User: The target is a bacterial YwbE family protein: MNGKNRKDIAAGLEVEIVLKQDQRTGKRTRGIVKDILTNSSTHPHGIKVRLTDGQVGRVQEIIRKGQ

The starting antibody Fv is: VH: EVQLVESGGGLVQPGGSLRLSCAASGFDFSYHAMNWVRQAPGKGLEWVGEINIKVSGYTTHYAESVKGRFTISRDDSKNSLYLQMNSLKTEDTAVYYCAREFHPVDDSSGKNIASDPWGQGTTVTVSS VL: DIVMTQTPLSLSVTPGQPASISCKSSQSYDNGDGEIEVNWVLQKPGQSPQRLIYEVSNRISGVPDRFSGSGSGTDFTLKISRVEAEDVGVYYCMQDYVITTFGQGTKLEIK

In silico complex, binder last:
């Protein structure tokens, strides 16, 4: 599930984000959502979040259970 | 209330050094990347550089005009951002602002529209 | 680095008349149709800069609705539908994709 819709994001979800410094390479960082930092209902490059470790980036994928 | 207060500006000769400070309050400083922005007299805004958070290794990036001469650092225990300026040139004369990384939601208050704090700036004059 | 180019660099506007400021970026996001996250910043005389518009078209709370932002790709515009005396100052477009860069600024004056 992509990360472009704010309604699909919640604290506690495991996600893959792209950090600002990684925007050109698309390198993904995995973590747990702490804060939602995008006000808009959608964003073309992904909803911005803060992870529990403090890192900030735009969600590219919401991780589902292997079921 | 979110506040950023710059200090340490002054008059310095070319080739000299100066250290600027920015005191932050009203938010969790350790969670935010920070920037320095400057404005020469009668000129536009110029980004100077950024420093990231601890978990990202405090990585820094600089404008080409200052690379190798300026160093950004931070002390999260003191809620303080620093700019060490070496080998100063007359073109470094400017008002220097610190600025927090912008987010549309103010995570300090939880409100949907973030504050965009800029301090009043500190003036650096490089002159013979 | 992404270069942000503003036109015009200076505007003199009669109160009540519209104004339009163009900002062009030197590149867009990876894979083409992505948008640079353009912001608009106003610096009124003797004041620190203040953000007006974020993410191309979203107004900061308290910014009058006569201000509007638009654009896509590499071309972005700030419009003021009816200029008021309080709108004087220098307007900057800026982006923070990867690093932060500002346009040169557009000075708005009342004539």
């Amino acid at each position: 599930m992509n990360g472009k819709n704010r309604k699909d994001i919640a604290a506690g979800l495991e996600v893959e984000i792209v950090l600002k410094q990684d925007q050109r390479t698309g390198k993904r960082t995995r973590g747990i959502v702490k804060d939602i930092l995008t006000n808009s209902s959608t964003h073309p490059h992904g909803i911005k979040v803060r992870l529990t470790d403090g890192q900030v980036g735009r969600v590219q994928e919401i991780i589902r259970k292997g079921q | 209330e979110v506040q950023l207060v710059e200090s340490g500006g002054g008059l310095v000769q070319p080739g000299g050094s100066l250290r600027l400070s920015c005191a932050a309050s009203g938010f969790d400083f350790s969670y935010h990347a920070m920037n320095w922005v400057r404005q020469a007299p009668g000129k536009g805004l110029e980004w100077v550089g950024e420093i990231n958070i601890k978990v990202s290794g405090y990585t820094t990036h600089y404008a080409e005009s200052v690379k190798g001469r300026f160093t950004i650092s931070r002390d999260d225990s003191k809620n303080s951002l620093y700019l060490q300026m070496n080998s100063l040139k007359t073109e470094d004369t400017a008002v220097y602002y610190c600025a927090r990384e912008f987010h549309p939601v103010d995570d300090s208050s939880g409100k949907n529209i973030a504050s965009d704090p800029w301090g009043q700036g500190t003036t650096v004059t490089v002159s013979s | 680095d992404i270069v942000m180019t503003q036109t015009p660099l200076s505007l003199s506007v009669t109160p009540g008349q519209p104004a339009s400021i163009s900002c062009k970026s030197s590149q867009s996001y990876d894979n083409g149709d992505g948008e640079i996250e353009v912001n608009w910043v106003l610096q009124k005389p003797g004041q620190s800069p203040q953000r007006l518009i974020y993410e191309v078209s979203n107004r900061i709370s308290g910014v009058p609705d006569r201000f509007s932002g638009s654009g896509s790709g590499t071309d972005f515009t700030l419009k003021i539908s009816r200029v008021e005396a309080e709108d004087v100052g220098v307007y900057y477009c800026m982006q923070d994709y990867v690093i932060t860069t500002f346009g040169q600024g557009t000075k708005l004056e009342i004539k």

Reply: All structures and shifts in binding here are predictions, not measurements.

User: Numbering each chain sequentially, with H: for heavy, L: for light and no prefix for the target, what does H:S56N do?

Reply: It is expected to leave affinity about the same, so the starting design remains the baseline. In CDR-H2, serine grazes Q55. The longer asparagine also reaches Q21, but neither contact amounts to much.

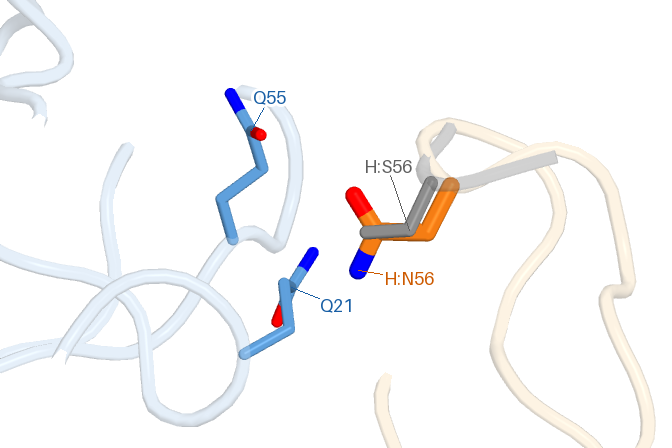
H:S56N near Q21 and Q55, with the old side chain gray, the new one orange and target residues blue. The close-ups each come from a single predicted structure, whose polar contacts are dashed; a bond that most other predictions lack is treated as absent in the text.

User: What about L:G32K?

Reply: Predicted affinity holds steady, and the change is not kept. Neither glycine nor lysine at this CDR-L1 position makes a lasting contact with the target.

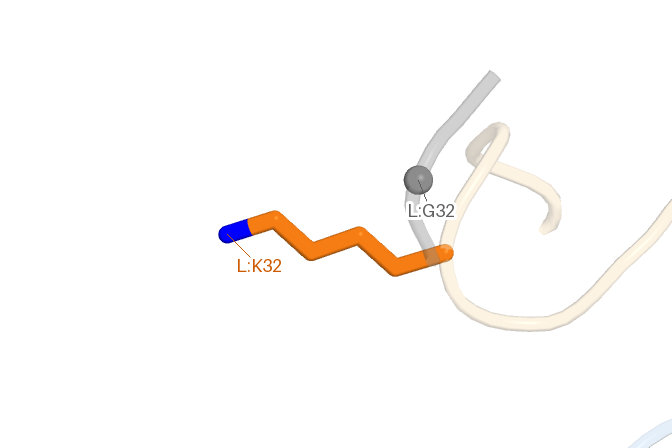
L:G32K, with the old binder laid onto the new pose and no target residue close enough to draw.

User: How does L:Y97L fare?

Reply: No real shift in affinity is expected, so the baseline stands. The CDR-L3 tyrosine rests against Q23, whereas leucine only brushes K20 and Q23. This suggests that the ring's packing contributes little.

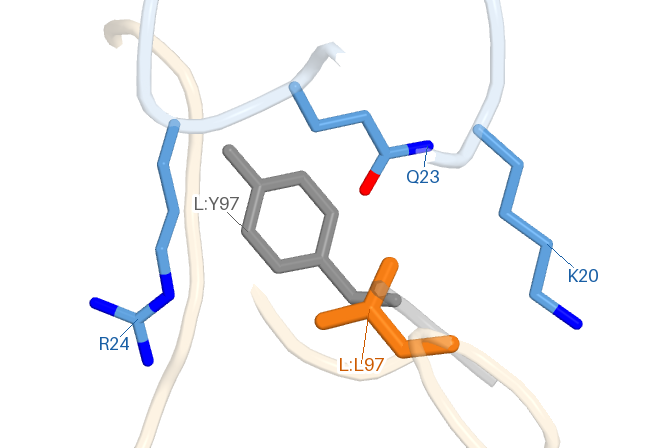
L:Y97L beside K20, Q23 and R24.

User: And L:E37D?

Reply: Affinity is expected to stay much as it is, and glutamate remains. This CDR-L1 residue forms a salt bridge with R58, which aspartate, one carbon shorter, hardly reaches. That particular bridge therefore seems dispensable here, at least while the negative charge stays nearby.

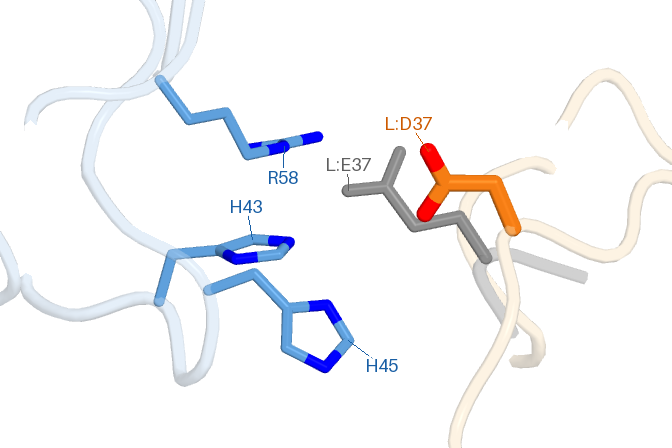
L:E37D with H43, H45 and R58.

User: What happens with L:D33F?

Reply: This change is expected to enhance affinity and enters the baseline. The CDR-L1 aspartate has no stable partner, while phenylalanine lies against V18 and G26, plausibly covering nonpolar surface that suits a carboxylate poorly. Hydrogen bonds also appear from L:N31 to the R24 backbone, from the L:G32 backbone to H45, and between the backbones of H:V105 and L37.

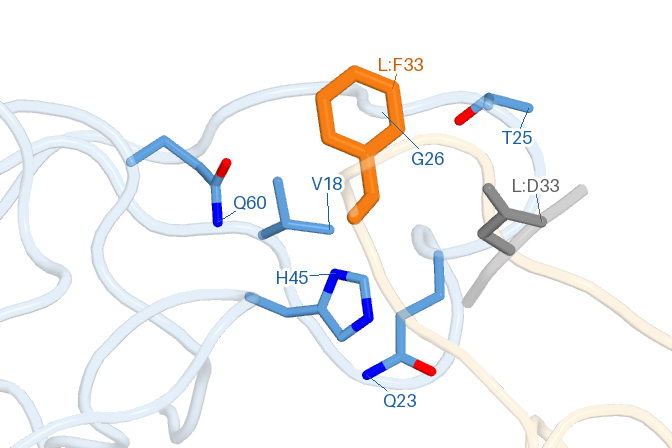
L:D33F among V18, Q23, T25, G26, H45 and Q60, with the old binder laid onto the new pose.

User: What does H:S56N do on this baseline?

Reply: Again the predicted effect on affinity is negligible, and serine stays. Asparagine skims L19 and Q21 as well as serine's neighbour Q55, without engaging any of them firmly.

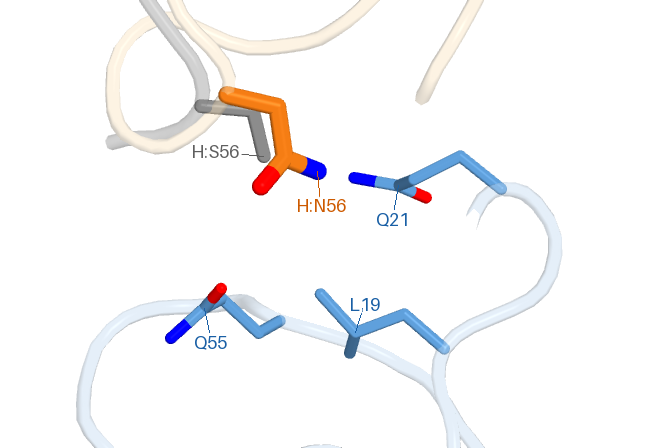
H:S56N near L19, Q21 and Q55.

User: How about H:N112L together with L:Y97D?

Reply: The pair is expected to enhance affinity, and both are carried forward. In CDR-H3, leucine packs against N39, which asparagine had only grazed. In CDR-L3, aspartate gives up tyrosine's packing with Q23 and R24 and its hydrogen bond to the Q23 backbone, leaving a faint contact with K20. The backbone bond between H:V105 and L37 also goes. Better packing at N39 or a negative charge near K20 and R24 could outweigh these losses, but this trial cannot separate the two.

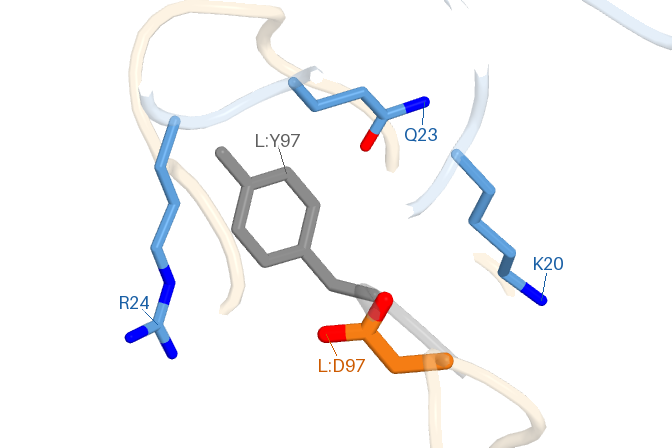
L:Y97D beside K20, Q23 and R24.

User: What comes of H:S108Q?

Reply: Enhanced affinity is expected, so glutamine joins the baseline. Neither residue at this CDR-H3 position touches the target consistently, and the contacts do not explain the gain.

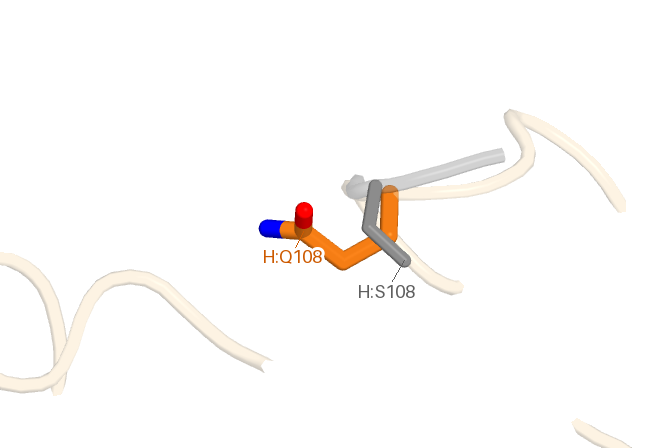
H:S108Q, with no target residue close enough to draw.

User: What if L:D97Y puts the tyrosine back?

Reply: That is expected to reduce affinity, so aspartate stays. Tyrosine replaces the light touch on K20 with packing against Q23 and R24. CDR-L1 gains hydrogen bonds to Q23, R24 and H45, while those from H:Y31 to the T52 backbone and from L:E55 to H43 disappear. This trial isolates the position and favors aspartate despite its sparser contact. Since leucine earlier did no better than tyrosine, charge complementarity with K20 and R24 is a reasonable inference.

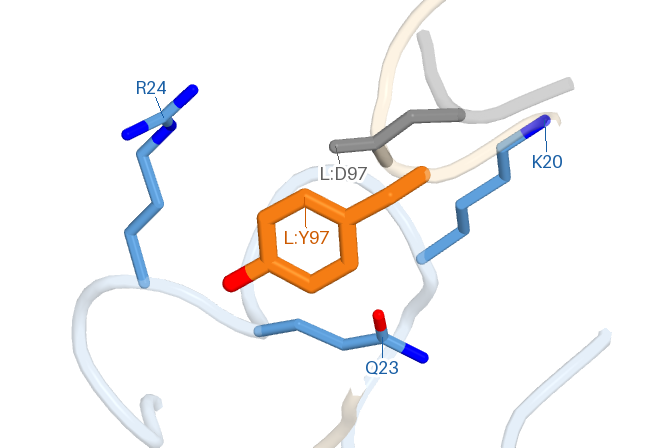
L:D97Y with K20, Q23 and R24.

User: What is the effect of H:V105Y?

Reply: It is expected to reduce affinity sharply and is discarded. The CDR-H3 valine nestles against L37, T38 and N39, and in this baseline its backbone again bonds to that of L37. Tyrosine holds only N39, through packing and a hydrogen bond. H:L112 also loses N39, and L:E55 trades its bond to H43 for a salt bridge with K48. The ring is probably too bulky for a spot where compact valine lets the backbones meet.

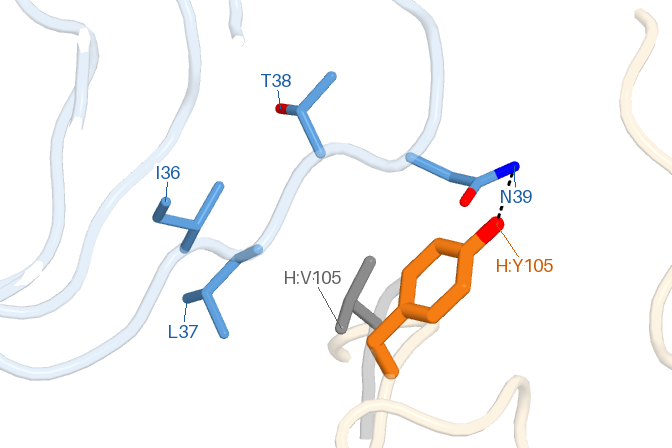
H:V105Y alongside I36, L37, T38 and N39.

User: And L:G32K on the current baseline?

Reply: Here it is expected to enhance affinity, and it is adopted. Glycine brushes Q23 and R24, whereas lysine bonds to H45 through its own backbone. Nearby, L:Y29 gains a hydrogen bond to Q23 and packing with R24, and L:N31 bonds to the Q23 backbone. The benefit may come from how the loop sits, since lysine forms no salt bridge. The same change was neutral at the start, so it seems to depend on intervening changes, perhaps the adjacent L:F33.

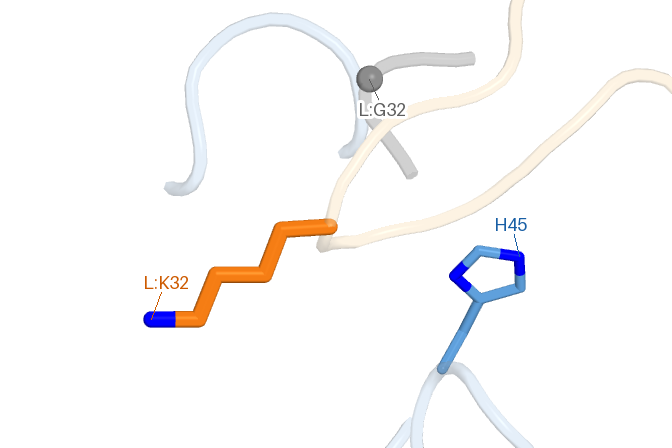
L:G32K near H45, with the old binder laid onto the new pose.

User: How does H:E101Y turn out?

Reply: Reduced affinity is expected, leaving the baseline as it is. The CDR-H3 glutamate forms a salt bridge with R50, while tyrosine merely grazes K20. H:D107 gains packing against R50, but the backbone bond from H:V105 to L37 is lost. Removing a charged partner of R50 likely accounts for part of the cost.

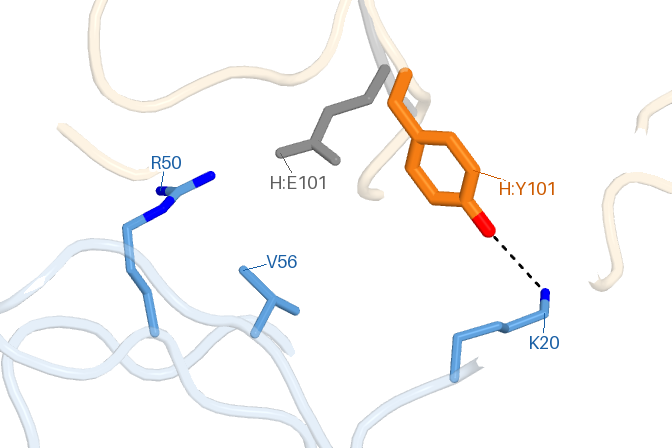
H:E101Y with K20, R50 and V56.

User: What about H:H103E?

Reply: This is expected to reduce affinity, so histidine is retained. Its ring, in CDR-H3, lies against L37 and V56. Glutamate keeps L37 and adds a salt bridge with K48, but the V56 contact and the H:V105 backbone bond both vanish. A new charge pair apparently cannot replace a good fit on this nonpolar patch.

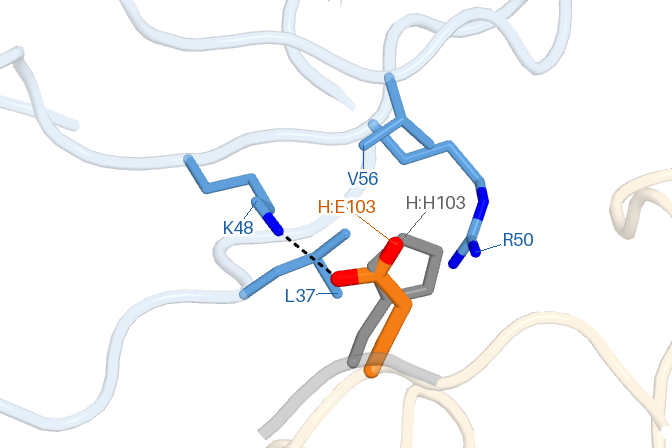
H:H103E among L37, K48, R50 and V56.

User: What do L:N31H and L:K32R do together?

Reply: They are expected to reduce affinity, and neither is kept. In CDR-L1, asparagine bonds to the Q23 backbone and, through its own backbone, to H45. Histidine exchanges those bonds for packing with Q23 and R24, while arginine preserves lysine's backbone bond to H45. The lost bonds make histidine the likelier cause, though neither change is tried alone.

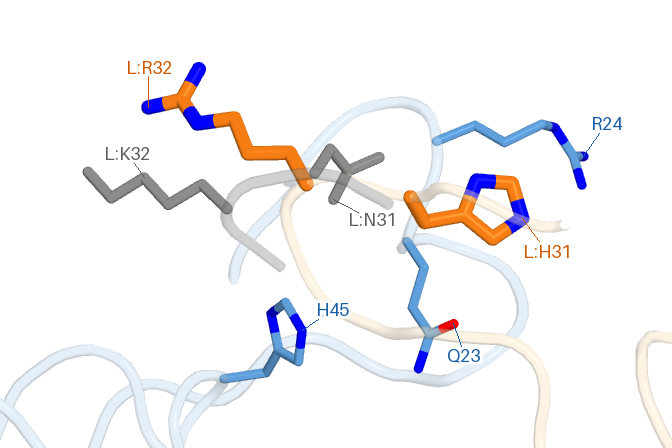
L:N31H and L:K32R near Q23, R24 and H45.

User: And H:Y31R?

Reply: The prediction is reduced affinity, so tyrosine stays. This CDR-H1 ring contacts K34, R50 and G54. Arginine retains the hydrogen bond to the T52 backbone but packs only against R50. Narrower packing and a positive charge beside K34 and R50 may both hurt.

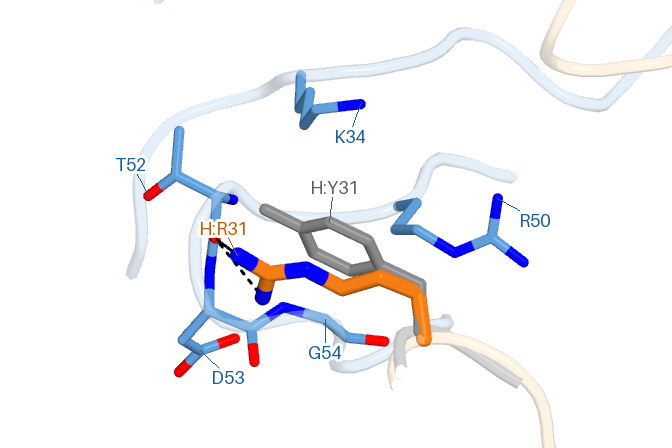
H:Y31R with K34, R50, T52, D53 and G54.

User: What follows from H:V55K with L:E55L?

Reply: A large reduction in affinity is expected, and both are dropped. In CDR-H2, lysine rests against D53 and Q55 just as valine does. In CDR-L2, leucine loses glutamate's hydrogen bond to H43 and salt bridge with R58, scarcely touching either. L:D30 gains a bond to H45, but H:V105 loses its backbone bond to L37. Losing the glutamate looks the more damaging, although this trial cannot assign the blame.

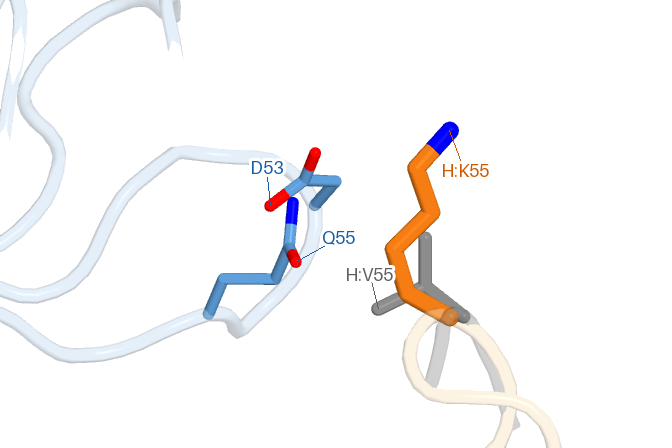
H:V55K beside D53 and Q55.

User: Which design comes out best overall?

Reply: The one carrying H:S108Q, H:N112L, L:G32K, L:D33F and L:Y97D: VH: EVQLVESGGGLVQPGGSLRLSCAASGFDFSYHAMNWVRQAPGKGLEWVGEINIKVSGYTTHYAESVKGRFTISRDDSKNSLYLQMNSLKTEDTAVYYCAREFHPVDDQSGKLIASDPWGQGTTVTVSS VL: DIVMTQTPLSLSVTPGQPASISCKSSQSYDNKFGEIEVNWVLQKPGQSPQRLIYEVSNRISGVPDRFSGSGSGTDFTLKISRVEAEDVGVYYCMQDDVITTFGQGTKLEIK

Together these changes are expected to enhance affinity greatly over the start, and the interface is modelled with confidence.

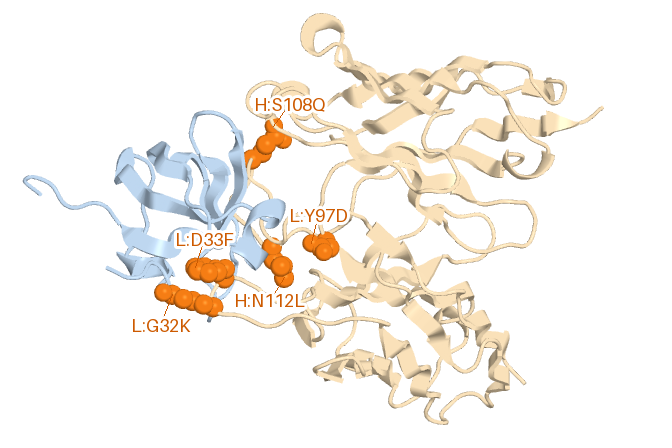
The whole final complex, with the target pale blue, the binder pale orange and side chains that differ from the start as orange spheres.

User: What does this target want from a binder?

Reply: The predictions favor acidic residues facing its basic ones. In the best design, H:E101 and H:D107 pair with R50, L:E55 with R58, L:E37 with K20 and R58, and L:D97 with R24, although shortening L:E37 was tolerated early on.

They also favor well-fitted packing: aromatic rings at L:F33 against V18 and G26, H:Y31 against K34, R50 and G54, and H:H103 against L37 and V56, plus compact H:V105 along L37 to N39. CDR-L1 adds hydrogen bonds to Q23 and H45, with L:N31 and L:K32 the preferred pair in this setting.

They disfavor a bulky ring in place of H:V105, arginine in place of H:Y31, trading the packing of H:H103 for a salt bridge, and tyrosine in place of H:E101 or L:D97. Removing the acid at L:E55 is probably also best avoided.